# A nanobody against a putative zinc ribbon protein

The target was a putative zinc ribbon domain-containing protein from Bacteroidota.

Target sequence: MKTTDMNICQNCGIPIRSMSDFGTYADGSANTDYCFDCYQDGLFTDHIITLEEKMARNIAIAQKLGMTRSKAHQMAKSKLRGLSRWHKSRKKVSSKKKEQGDT

Starting nanobody, numbered sequentially along the chain: QVQLQESGGGLVQAGGSLRLSCAASGYPFSNLLMGWYRQAPGKEREFVAAIDPIGITAYADSVKGRFTISRDNAKNTVYLQMNSLKPEDTAVYYCAALDIRRASDVYWGQGTQVTVSS

In silico complex, binder last:
Amino acid sequence: MKTTDMNICQNCGIPIRSMSDFGTYADGSANTDYCFDCYQDGLFTDHIITLEEKMARNIAIAQKLGMTRSKAHQMAKSKLRGLSRWHKSRKKVSSKKKEQGDT
Amino acid sequence: QVQLQESGGGLVQAGGSLRLSCAASGYPFSNLLMGWYRQAPGKEREFVAAIDPIGITAYADSVKGRFTISRDNAKNTVYLQMNSLKPEDTAVYYCAALDIRRASDVYWGQGTQVTVSS
């Protein structure tokens, strides 16, 4: 999945290119799995908890660009299946208090 | 704001190929869902292809198998390789962009003309 060339935000799917663009744990240290906009102070910023909710949001965004619902669904499904927040079974979260259970 | 500059349009014979480019500036390119659209005279603008920040693509059925969208994040550029062109592909081709995280407004380029002669 991940190349050593870049980090991909495992919530929204954008590449993260700068140390200041990583998400943060509650103690302020970097979480390299997520971008700053998606993960702050040990918590996801979007309050979305299910794959179904995330799919609906991604579909709506792609439809705003003018894609048909069918194409938007195909794109969102392909993307989210590659992101660890959305595709994996529940895993032990890190020992930092970042979440627990934000899913 | 996002500024988009298309290039690579022109006149080509049916069966030929063209490669369109769209250079983006003024925004972190890696955040953008990029798309190509086209508008023929007297018709509504229609979706052609889209590519997200990590390379996932979608195509209109009318171009699938003949057109390929790609992106080069290091060059802030999206491409549309158009093969096996038909007179029906004649249109002004527009680049479009949207931030996938914020459902921003859609940003549009100025368009580049593609004319396919029979």

All structures and binding effects here, however plausible, were computed rather than measured.

## CDR3 and neighboring positions

The first variant changed D to A at position 99 and I to L at position 100. In CDR3, D99 had grazed target I61, and I100 had rested against target I14. Swapping in the pair left a far weaker predicted binder. No reliable complex emerged, and the blame could not be assigned to either replacement.

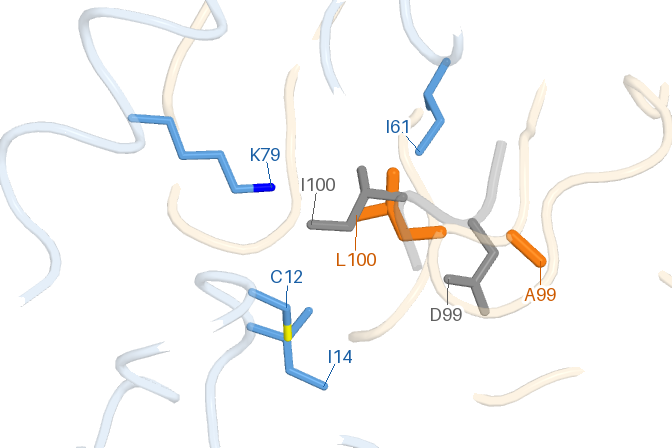
D99A and I100L near target C12, I14, I61 and K79, with old side chains gray, new ones orange and target residues blue. In every panel, a dashed line is a polar contact in that particular model; the text goes by what most predictions agree on, which may be fewer bonds.

Next came G to P at position 35, which had brushed target L65, and S to T at position 104, which had hydrogen-bonded to the backbone of target K64. Together they sharply weakened predicted binding. The model found no convincing placement, possibly because proline disturbed the strand at the end of CDR1.

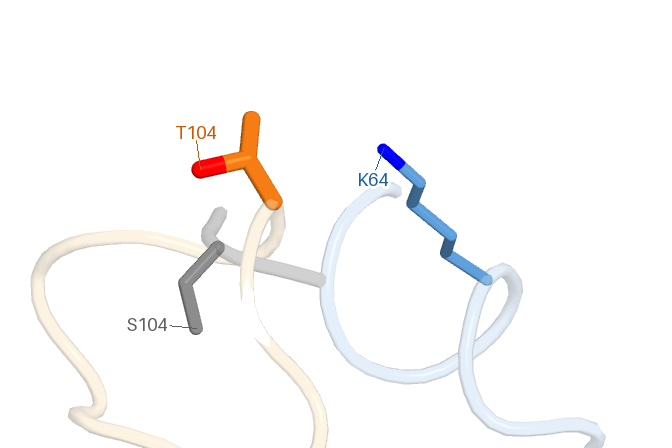
S104T beside target K64.

Another variant combined I to K at position 54, L to A at position 98 and D to N at position 105. These had touched, respectively, target I8, target I61 and L65, and, faintly, target K64. Once they were introduced, the modelled interaction weakened greatly. No dependable complex remained; lost hydrophobic surface and added positive charge near a lysine-rich target were both plausible causes.

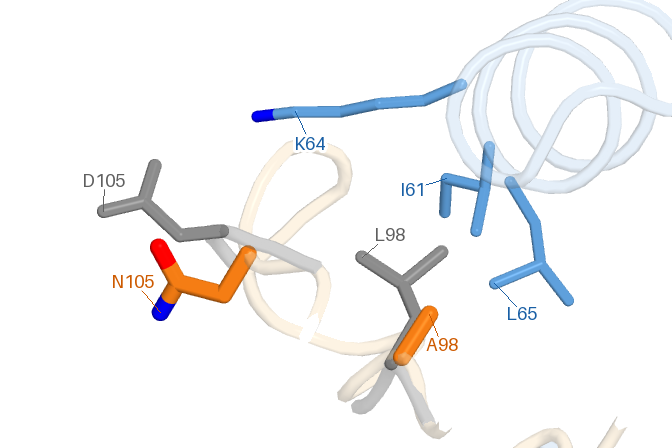
L98A and D105N, laid onto the earlier design's pose, near target I61, K64 and L65.

## CDR2 and CDR1, from target K79 to R17

D to S at position 52 altered a CDR2 residue that had only skimmed target M75 and K79. Swapping in serine left a much weaker predicted binder, with no settled docking. Such light contacts did not explain the loss, though the aspartate may have shaped the loop or complemented the lysine's charge.

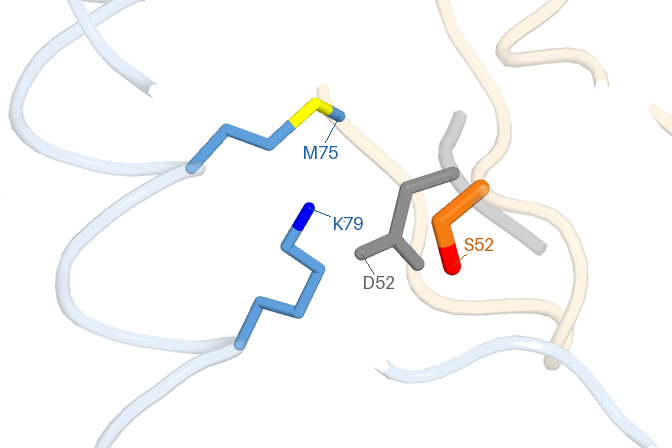
D52S near target M75 and K79.

P to W at position 53 replaced a proline lying against target I14. This severely weakened predicted binding. The model could not place the variant reliably, suggesting that the indole was too bulky or that the turn needed proline's rigidity.

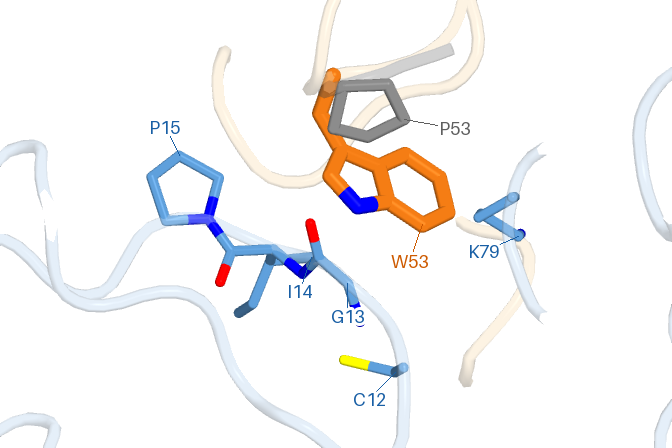
P53W near target C12, G13, I14, P15 and K79.

The next variant took S to N at position 30, I to V at position 51 and I to L at position 54. The old residues had met target P15, M75 (marginally) and I8, respectively. Once these were introduced, the predicted interaction persisted essentially unaltered. N30 kept P15, V51 made no lasting contact, and L54 added target G13 and K79 without evident benefit. The starting sequence remained the best design so far.

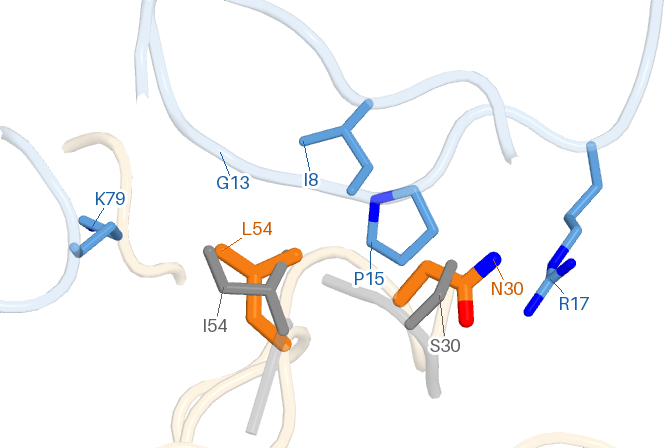
I54L and S30N with target I8, G13, P15, R17 and K79.

S to D at position 30 revisited the CDR1 serine on target P15. Swapping in aspartate left a stronger predicted binder, which became the best design so far. D30 kept P15 and also lay against target R17, forming a salt bridge. Reaching that arginine, which neither serine nor asparagine had done, probably accounted for the gain.

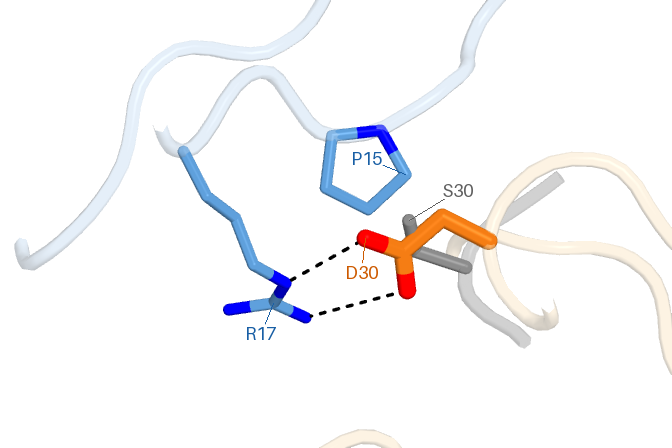
S30D beside target P15 and R17.

I to S at position 51 changed a residue at the fringe of target M75. It had little effect on predicted binding and was not kept. Serine touched M75 just as lightly, suggesting that this side chain mattered little to the interface. A salt bridge also appeared between binder D52 and target K79.

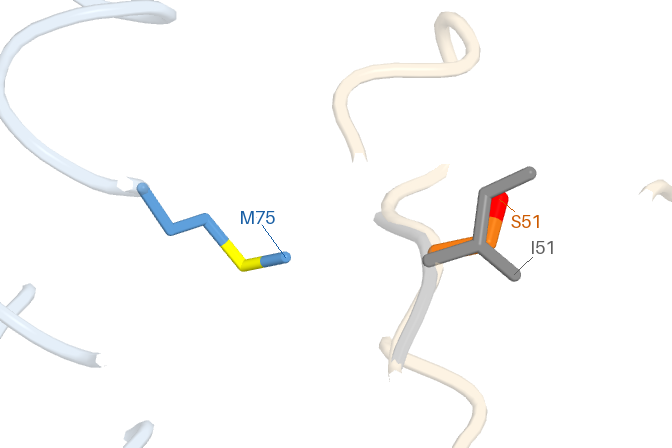
I51S near target M75.

## Around target K79 and D37

I to Q at position 54 came with R to K at position 101. I54 had leaned on target I8, while R101 had contacted target C12 and I14, paired with target D37 and made a backbone hydrogen bond with target R57. Once both were introduced, the predicted interaction strengthened, giving a new best design so far.

Q54 lay against target G13, K79 and L83, hydrogen-bonding to both the side chain and backbone of K79. K101 retained I14 and the D37 salt bridge but lost C12 and R57. Binder D52 also paired with K79, and binder I100 reached target I61. The amide's hydrogen bonds looked helpful, but this variant could not separate the two replacements.

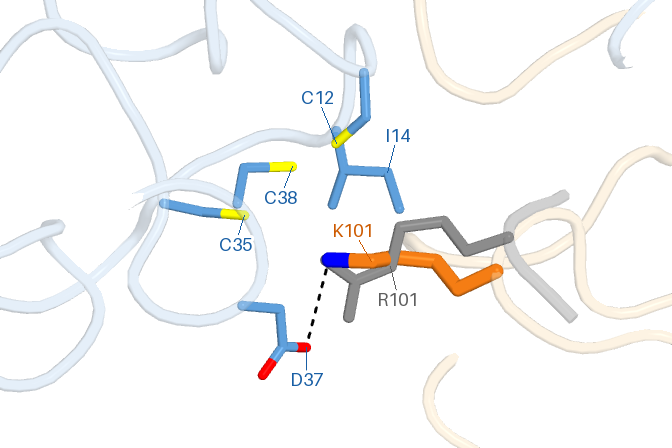
R101K near target C12, I14, C35, D37 and C38.

R to Y at position 102 replaced a CDR3 residue with no persistent target contact. Swapping in tyrosine left an about equally good predicted binder and was not carried forward. Y102 hydrogen-bonded to target D37, and binder K101 regained its bond to R57. Perhaps D37, already paired with K101, had little to gain from another partner.

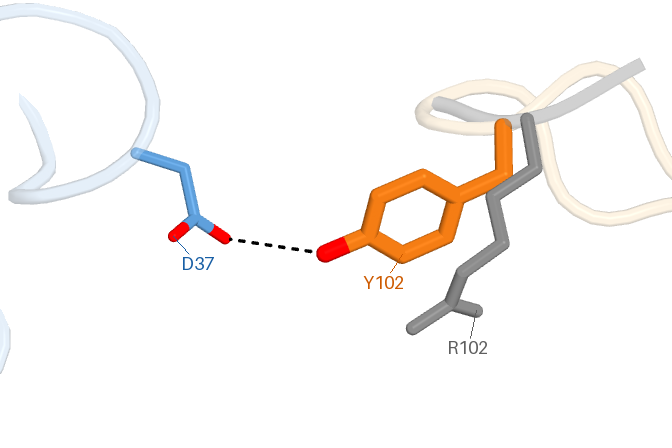
R102Y beside target D37.

Q to I at position 54 put the original residue in place of the glutamine bonded to target K79. This weakened predicted binding, so Q54 stayed. Isoleucine touched target I8 and G13 but gave up K79 and L83. With K101 unchanged, the comparison showed that glutamine itself contributed, most likely through hydrogen bonds that a hydrocarbon side chain cannot make.

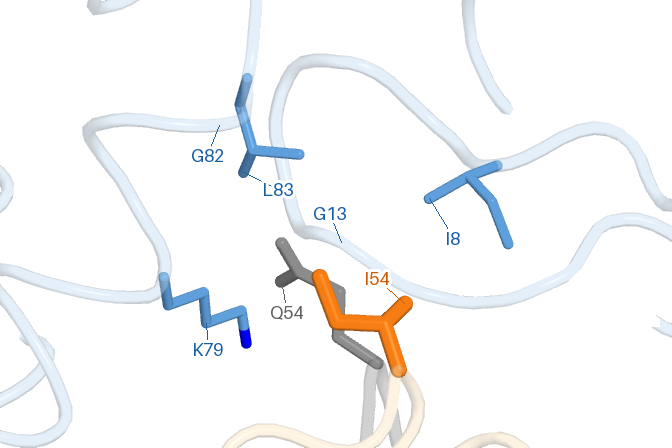
Q54I among target I8, G13, K79, G82 and L83.

## The hydrophobic face around target L65

G to R at position 35 was paired with I to M at position 100. G35 had just reached target L65, and I100 had sat against target I14 and I61. Once both were introduced, the modelled interaction weakened drastically, leaving no credible complex. Arginine may have crowded the interface, or flexible methionine may have fitted poorly; neither was tried alone.

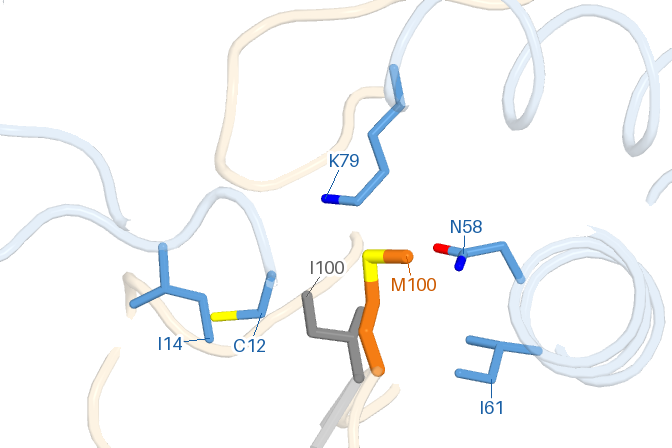
I100M, laid onto the earlier design's pose, near target C12, I14, N58, I61 and K79.

L to G at position 33 removed a CDR1 side chain nestled among target A62, L65 and M75. Swapping in glycine left a far weaker predicted binder. G33 made no lasting contact, and binder Q54 lost a hydrogen bond to target K79, although binder D52 settled against M75. The leucine had probably been a hydrophobic anchor between the target's helices.

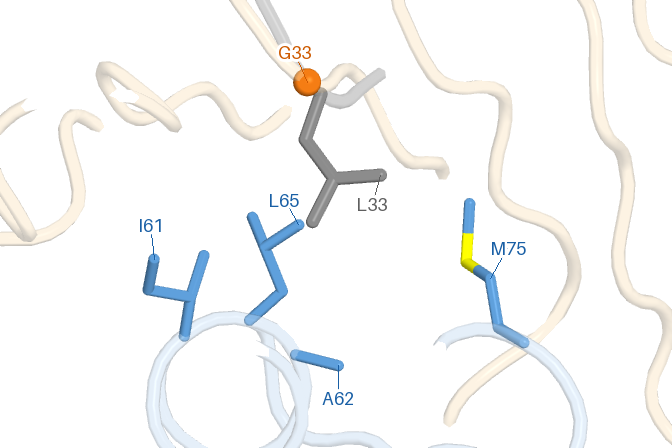
L33G near target I61, A62, L65 and M75.

## The edges at target K71 and R17

Y to D at position 59 changed a CDR2 residue whose backbone hydrogen-bonded to target K71. It had almost no effect on predicted binding and was not kept. The bond survived, as one made by the main chain well might. The binder's own K64 also came close to target K71, a potentially repulsive pairing.

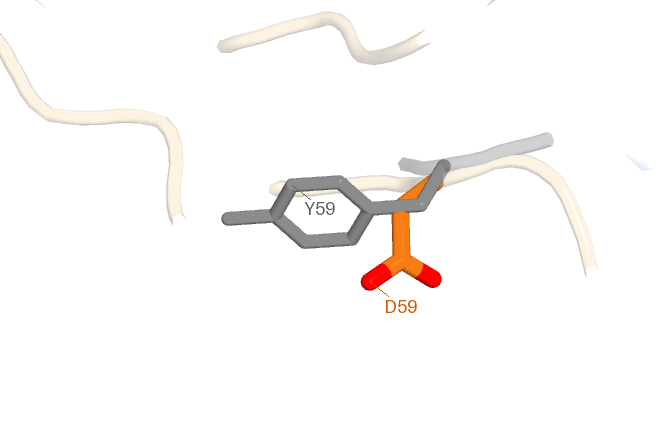
Y59D, with no target residue close enough to be drawn.

D to V at position 30 replaced the aspartate touching target P15 and paired with target R17. Once valine was introduced, the predicted interaction stayed about the same, and D30 was retained. V30 lay against target I14, P15 and R17, so nonpolar contact apparently could stand in for the salt bridge.

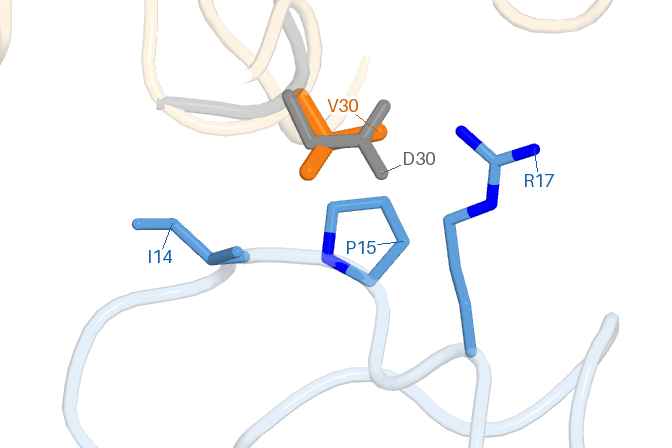
D30V beside target I14, P15 and R17.

## CDR3 along target K64 and L65

I to H at position 51 accompanied L to I at position 98 and V to A at position 106. I51 had grazed target M75, while L98 and V106 had both rested on target K64 and L65. Swapping in all three left a stronger predicted binder, which was kept.

I98 spanned target I61, K64 and L65, A106 touched only L65, and H51 stayed marginal. Binder K101 regained its bond to target R57, while binder I100 lost target I61 and binder A103 lost its bond to target K64. CDR3 may have seated better on the helix, but no single replacement could be credited.

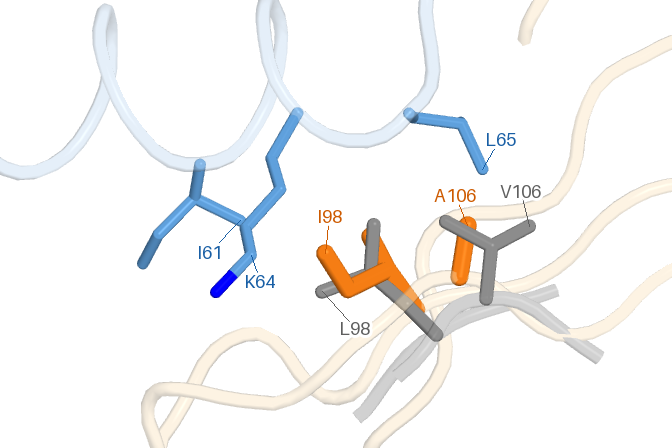
L98I and V106A against target I61, K64 and L65.

## What the target asks of a binder

That last variant was the best overall, carrying S30D, I51H, I54Q, L98I, R101K and V106A. It was predicted to bind far better than the starting nanobody, with a confidently modelled interface.

Final sequence: QVQLQESGGGLVQAGGSLRLSCAASGYPFDNLLMGWYRQAPGKEREFVAAHDPQGITAYADSVKGRFTISRDNAKNTVYLQMNSLKPEDTAVYYCAAIDIKRASDAYWGQGTQVTVSS

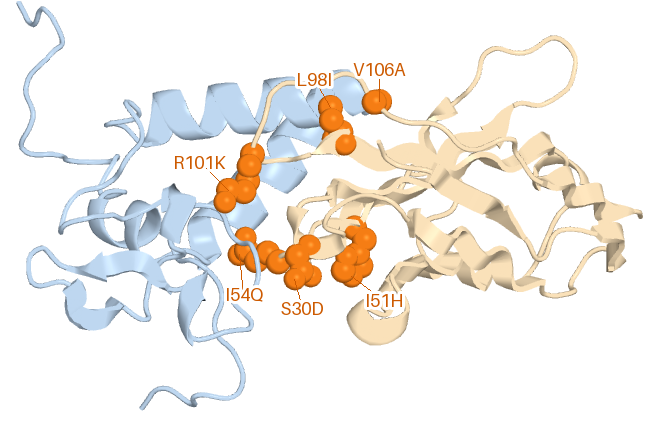
The final complex, with the target pale blue, the binder pale orange and side chains differing from the start as orange spheres.

The predictions favored a hydrophobic center: binder L33 and I98 on the helix bearing target L65, P53 and I100 on target I14, and I56 on target M75. Framework Y37 and F47 extended it over target L65 and M67, though neither they nor I56 were varied.

Around that center, the favored design met the target's charges with complementary groups. Binder Q54 and D52 engaged target K79, D61 paired with target K71, D105 with target K64, and a positive residue at 101 with target D37. Position 30 did best when it reached target R17, whether as aspartate or valine. Positions 51, 59 and 102 tolerated the replacements tried.

The predictions argued against stripping the side chain from L33, putting serine at 52 or tryptophan at 53, and returning 54 to isoleucine. Changing G35 or I100 also looked risky, though that evidence came only from combined replacements.